The binder covered a patch of a cupin domain-containing protein where a strand meets the surrounding loops, a surface of exposed backbone, nonpolar side chains and scattered charges.

Target sequence: MIKQALLSLSLLTLIGTANAQMKPAIDSKILLQSSSSWDGTPYVAYPQGQPELTVRKVTMAPGSSFDWHSHPMPAAGYVVSGELIVQARDSDKTVTLTAGQVLPEMNNIVHRGLSGNSPTELIVFYAGTPGMPISVEPTN

Starting binder, a 64-residue miniprotein: NEENMTEEEAEEMMAELQERARARAARRGKDPDEDGMFTKEEYEEWQRITRGMRAARARARAQQ

Computed backbone of the complex, before any changes:
């Protein structure tokens, strides 16, 4: 009776420890799922027409910034490393992202990105159409 | 106007907009392939051209 109880406990412990240490062959996580840009403004629609995907690698020296601009399509920016500060010109709202975070980009809203005190690397995806510009200058 | 536009005309007009933006980036000391922006007026023109191209393609398909 004691020998059978010890064997049963050892088997349960081995099974439990083996299961706890195994990783799934595929592990996936949603990093962004949003119908609004980072400031809460709803996206309206994807551009009409044949899709053309653009993926840009962006590297920013510390303390650098883009000019003010808008994007005419939905987009998302993944922060590979460093710090990205995004500033909306007209509302004065800001957001700060660090490595591993994904920015739901602004659509038709004037904004700019700034790096922090570290070199910053981004991967940015734009959901456009052939010939569509990635960026549009502000009128004023 | 976009109702009478051919596909070839639309492609030429789009190429001209792109070249305008590239030339402007170069004049500003920027990379013309990565930093070319449209003005708002150019983007509105691009939207009109794009509607014209869709209409031209629809006309061509209806004649098959």

The binder's short strand paired with the target's Ser135–Glu137 strand, and its two helices reached the neighboring Gly131–Pro133 loop. All structures and outcomes here are model predictions, untested by experiment. Each variant was built on and compared with the reference, the best design up to that point.

## Variant 1: F38L/Y43F

The binder's Phe38 rested on the target's Pro133 and made backbone hydrogen bonds with Ser135 and Glu137, while Tyr43 covered the target's Pro72, Met132, Pro133 and Val136. Predicted binding after F38L/Y43F was much weaker. No reliable binding mode emerged, so the loss of the ring at 38 could not be separated from the loss of the hydroxyl at 43.

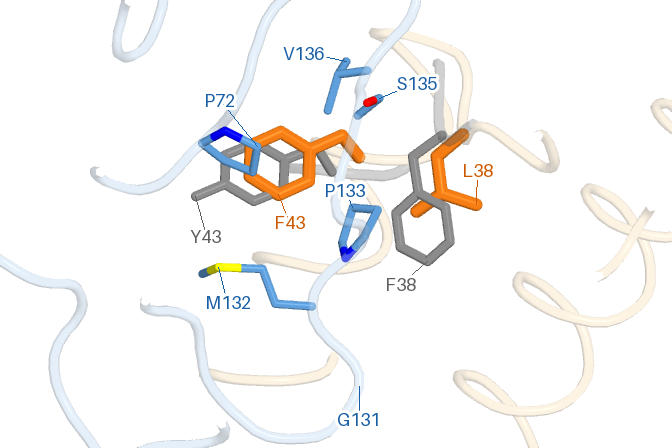
F38L/Y43F near the target's Pro72, Pro133 and Val136, with old side chains in gray, new ones in orange and target residues in blue. These views use one predicted model apiece and draw its polar contacts as dashes; the text goes by what most predictions agree on, which may be fewer bonds.

## Variant 2: R28D/F38L

The binder's Arg28 formed a salt bridge with the target's Glu137. Consider R28D, paired with F38L over the target's Pro133, which greatly worsened predicted binding. The binder's placement became uncertain. Aspartate would put like charges together, possibly compounding the loss of the ring.

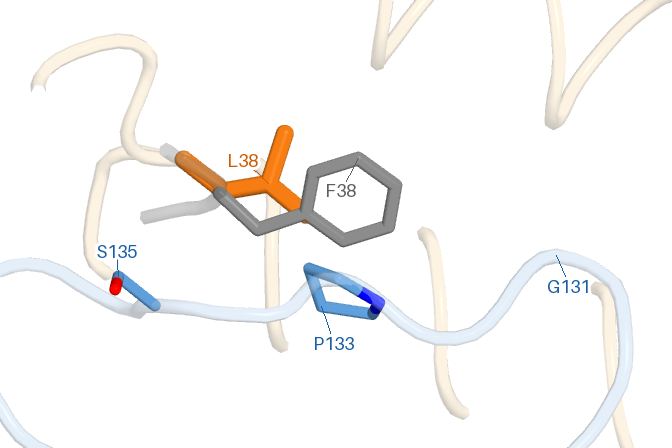
F38L beside the target's Gly131, Pro133 and Ser135.

## Variant 3: E34Y/Y43V

The binder's Glu34 only grazed the target's Arg56, whereas Tyr43 lay across four nonpolar target residues. The modelled effect of E34Y/Y43V on binding was unfavorable. Tyr34 packed against Arg56, but Val43 reached only Val136, probably being too short to span the patch. Elsewhere, the binder's Met14 gained contact with the target's Gly131, and Met37 lost the target's His69.

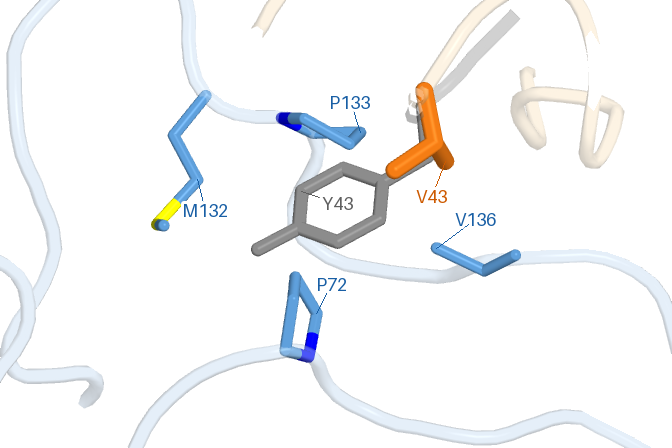
Y43V with the target's Pro72, Met132, Pro133 and Val136.

## Variant 4: R28Q/Y43L

These substitutions replaced the binder's salt bridge to Glu137 and its tyrosine on the nonpolar patch. With both in place, the binder underperformed the reference in the predictions. Gln28 found no lasting partner, and Leu43 kept the target's Pro72, Pro133 and Val136 but missed Met132. Either loss could have mattered.

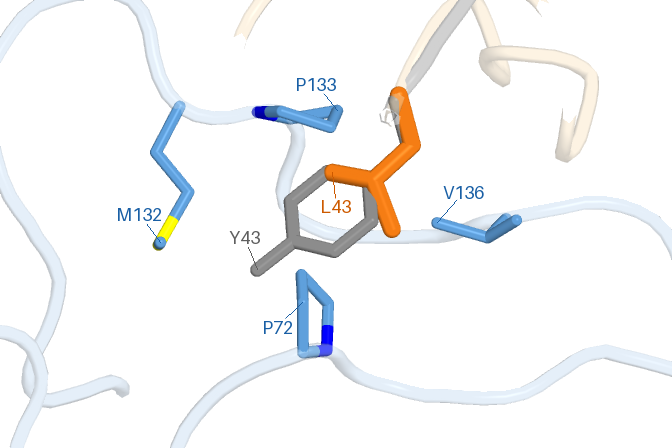
Y43L with the target's Pro72, Met132, Pro133 and Val136.

## Variant 5: R28K/F38L

Lysine kept the positive charge facing the target's Glu137, while leucine replaced the ring on its Pro133. Computed binding was far weaker, with no trustworthy docked structure. Preserving the charge did not rescue F38L, adding to the suspicion that the ring mattered.

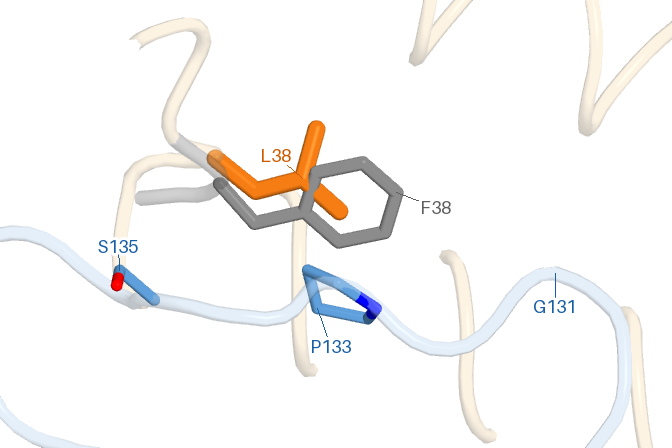
F38L next to the target's Gly131, Pro133 and Ser135.

## Variant 6: F38L/Y43V

Both binder rings touching the target's Pro133 became aliphatic side chains. This pair sharply worsened predicted binding and left the complex undefined. Y43V had still docked alongside E34Y, again implicating position 38. Aromatic faces stack well on proline, which leucine may imitate poorly.

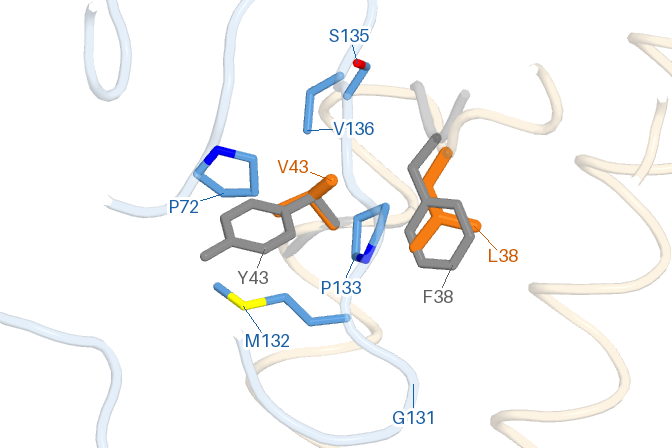
F38L/Y43V laid onto the earlier design's pose, near the target's Pro72, Pro133 and Val136.

## Variant 7: F38I/W46L

Phe38 sat on the target's Pro133, while the binder's Trp46 packed against Gly131 and Met132 and hydrogen-bonded to the Gly131 backbone. The predicted effect of replacing both was strongly unfavorable. No convincing pose remained, perhaps because the smaller side chains covered less of the loop and leucine could not supply the hydrogen bond.

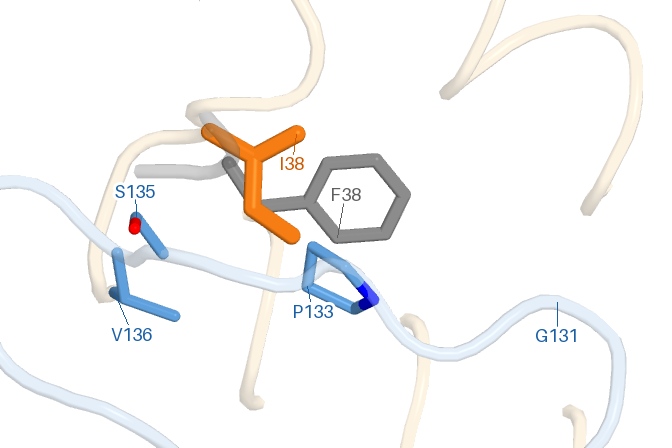
F38I with the target's Gly131, Pro133, Ser135 and Val136.

## Variant 8: E34Y/R54L

The binder's Glu34 and Arg54 merely brushed the target's Arg56 and Gln48, respectively. With E34Y/R54L in place, the modelled binder roughly matched the reference and was not kept. Tyr34 packed against the target's Arg56 and Phe66, Leu54 against Gln48, and Trp46 gained Pro133, all without evident benefit. This made Y43V the likelier cause of variant 3's decline.

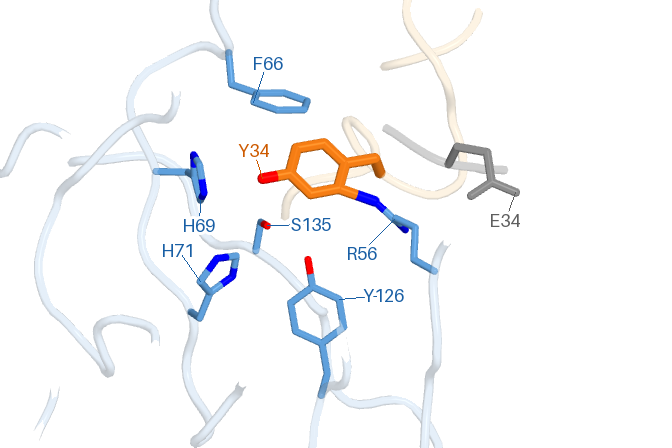
E34Y among target residues including Arg56, Phe66 and His69.

## Variant 9: K40L/W46V

The binder's Lys40 leaned on the target's Thr139, and Trp46 held the loop at Gly131 and Met132. Binding after K40L/W46V was predicted to be much weaker, and the binder could not be placed reliably. Valine lacks tryptophan's broad face and hydrogen-bond donor, though K40L may have contributed.

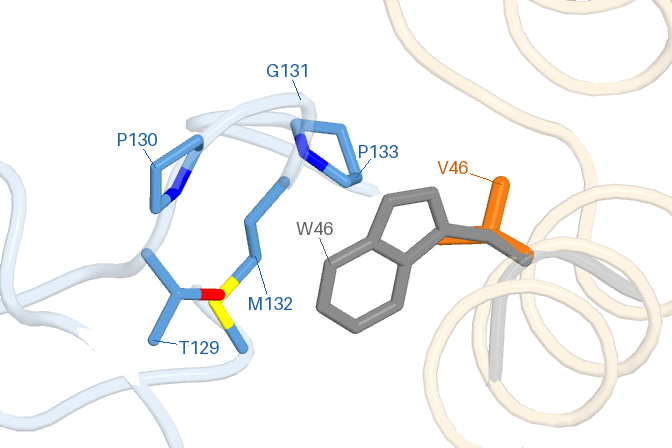
W46V laid onto the earlier design's pose, beside the target's Thr129–Pro133 loop.

## Variant 10: Q18S/R28W

The binder's Gln18 hydrogen-bonded to the target's Gly131 backbone, and Arg28 paired with Glu137. Replacing the two worsened computed binding. Neither Ser18 nor Trp28 held a steady contact. Serine was probably too short, and tryptophan offered the glutamate no countercharge.

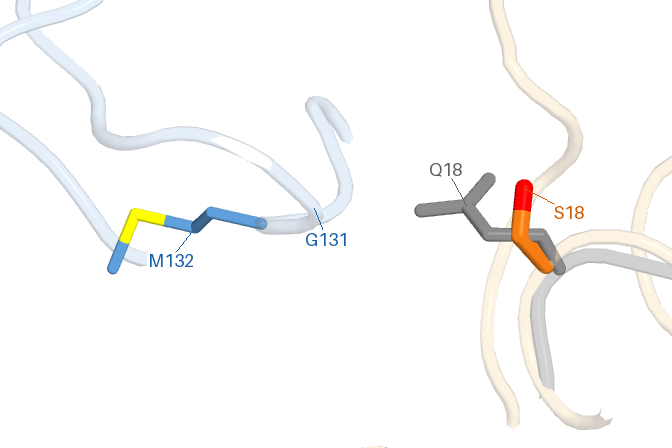
Q18S near the target's Gly131 and Met132.

## Variant 11: Q18I/Y43L

This pair replaced the binder's Gln18, bonded to the target's Gly131, and Tyr43, spread over the nonpolar patch. Its predicted effect was severely unfavorable, with no dependable binding mode. Y43L had docked in variant 4, so branched isoleucine may have fitted poorly at 18, or the two changes may have compounded.

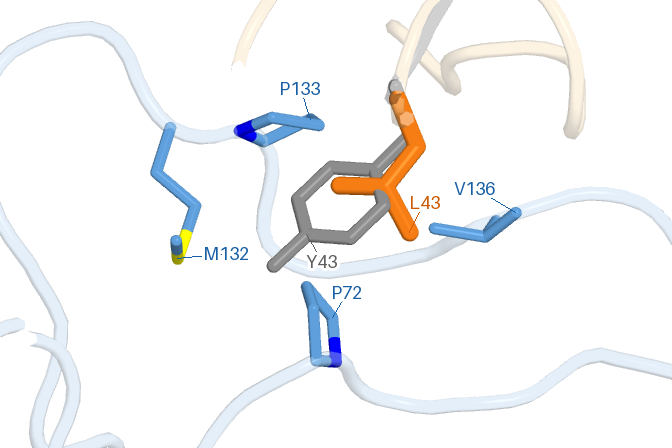
Y43L facing the target's Pro72, Met132, Pro133 and Val136.

## Variant 12: R28Q/M37F

The binder's Met37 lay against the target's His69, Ser135, Val136 and Glu137, the last also being Arg28's partner. With R28Q/M37F, the binder fell short of the reference in the model. Gln28 scarcely reached Glu137, Phe37 lost Val136, and the binder's Lys30 lost its salt bridge to the target's Asp67. Weaker charge pairing was one plausible cause.

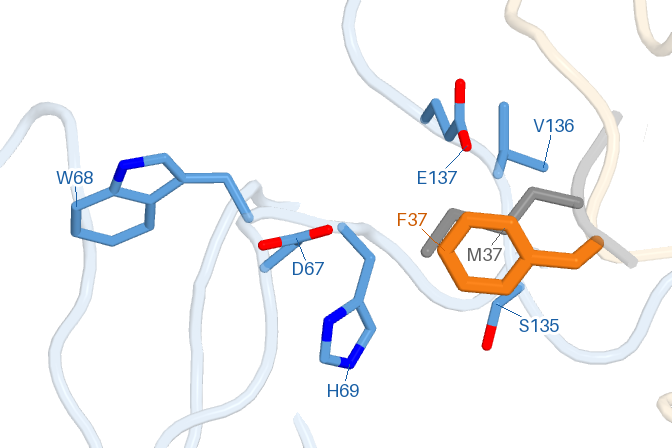
M37F with the target's Asp67–His69 and Ser135–Glu137.

## Variant 13: M37H/F38I

Both substitutions fell in the binder's strand, at residues that gripped the target's Ser135–Glu137 and touched His69 and Pro133. Predicted binding was far weaker, and no credible complex formed. Isoleucine generally suits strands, so lost side-chain packing seemed likelier than a backbone problem.

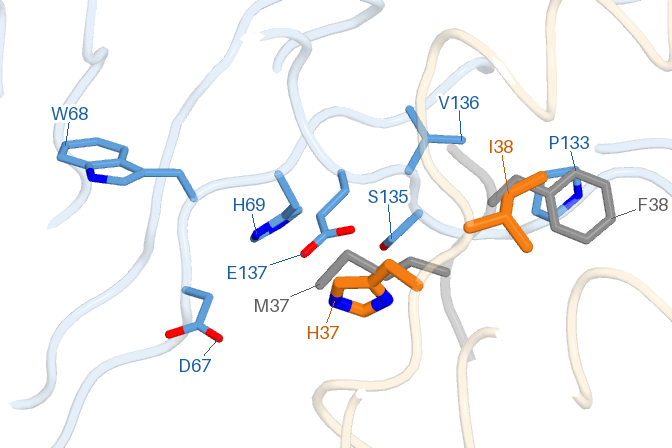
M37H/F38I near the target's His69, Pro133 and Ser135–Glu137.

## Variant 14: T39S/K40Q

The binder's Thr39 lightly touched the target's Val136 and Glu137, and Lys40 packed against Thr139. Together, T39S/K40Q improved predicted binding, and this variant became the reference. Ser39 and Gln40 made the same contacts as their predecessors, leaving the gain unexplained.

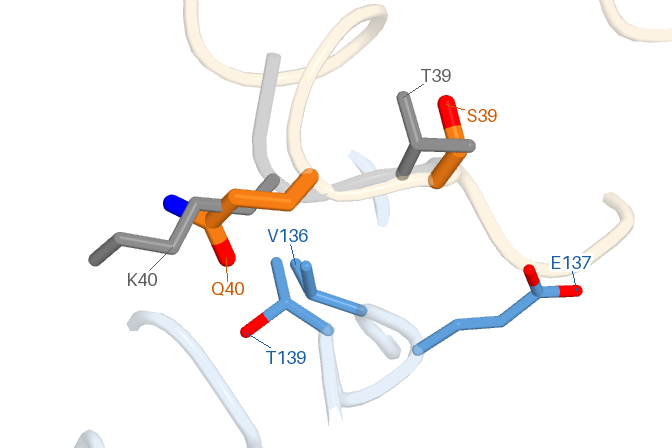
T39S/K40Q beside the target's Val136, Glu137 and Thr139.

## Variant 15: Q18F/K30R

The binder's Gln18 bonded to the target's Gly131, and Lys30 formed a salt bridge with Asp67. The computed effect of Q18F/K30R was favorable, and both were carried forward. Phe18 packed against Gly131, while Arg30 only skimmed Asp67. Glycine leaves the backbone open to a flat ring, which may have helped, but neither substitution was tested alone.

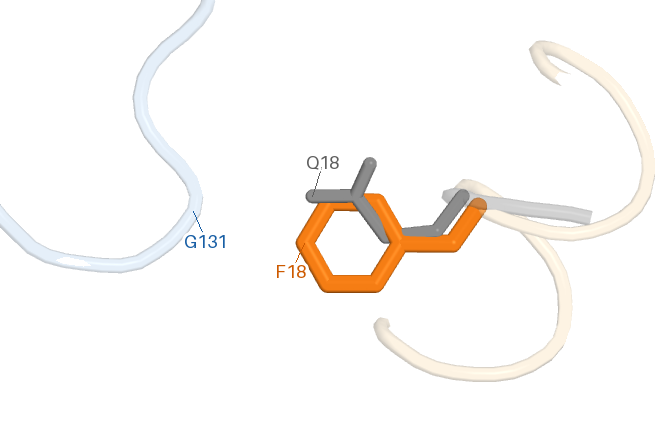
Q18F next to the target's Gly131.

## Variant 16: M37L/W46F

In the new reference, the binder's Met37 touched the target's Ser135 and Glu137, and Trp46 still held Gly131 and Met132. With M37L/W46F in place, the binder was predicted to fall far below the reference. Leu37 added Val136, and Phe46 kept its packing but lost the hydrogen bond to Gly131. That bond was the leading suspect, although M37L could have shared the blame.

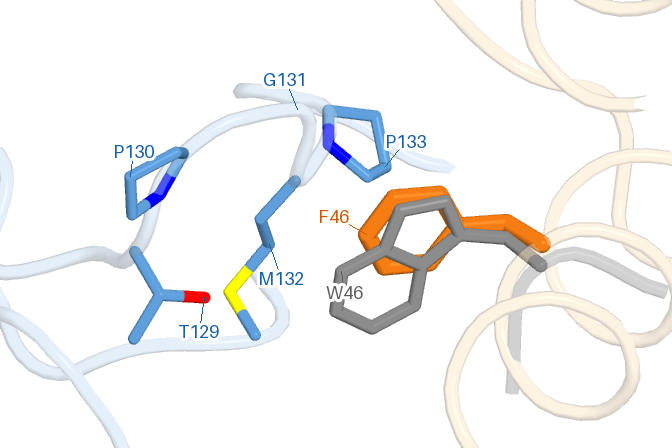
W46F against the target's Thr129–Pro133 loop.

## Variant 17: F18N/S39M

The binder's Phe18 rested on the target's Gly131, and Ser39 made slight contact with Val136 and Glu137. Modelled binding after F18N/S39M was stronger, making this the reference. Asn18 had no stable contact, but Met39 packed against Glu137. The binder's Met37 regained Val136, and Gln40 added a backbone hydrogen bond to Glu137, while Arg24 lost its salt bridge to that glutamate. Tighter strand pairing may have outweighed the losses.

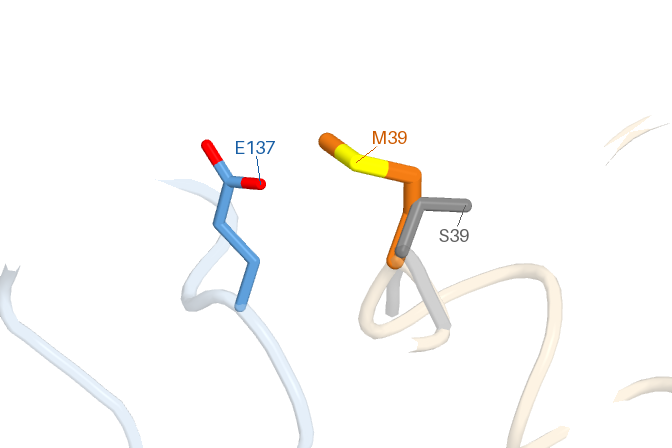
S39M beside the target's Glu137.

## What the target wants

The best design was variant 17, which carried Q18N/K30R/T39M/K40Q relative to the start. Its predicted binding was far better than the starting binder's, and its interface was modelled with confidence.

Final binder: NEENMTEEEAEEMMAELNERARARAARRGRDPDEDGMFMQEEYEEWQRITRGMRAARARARAQQ

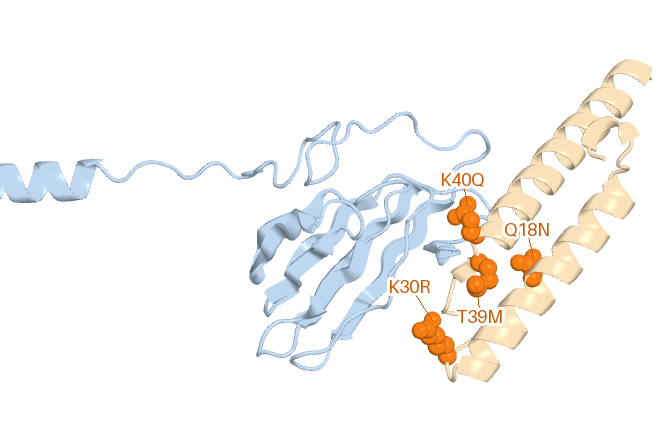
The final complex, with the target in pale blue, the binder in pale orange and side chains that differ from the start as orange spheres.

The predictions favored a binder that paired its backbone along the target's Ile134–Glu137, using positions 36, 38 and 40, with further hydrogen bonds from 34 and 35 to the target's Arg56 in the final model. Methionines at 37 and 39 and glutamine at 40 packed along that strand, and arginines at 28 and 30 met the target's Glu137 and Asp67. Position 18 needed no lasting contact.

The predictions also favored three binder aromatics: Phe38 on the target's Pro133, Tyr43 across Pro72, Pro133 and Val136, and Trp46 covering Gly131 and Met132 while donating a backbone hydrogen bond. Substitutions always came in pairs, so individual roles remained inferences. Still, the changes to avoid were shrinking these aromatics, especially at 38 and 46, removing the positive charge at 28 and replacing Met37, since every variant that did so had weaker predicted binding.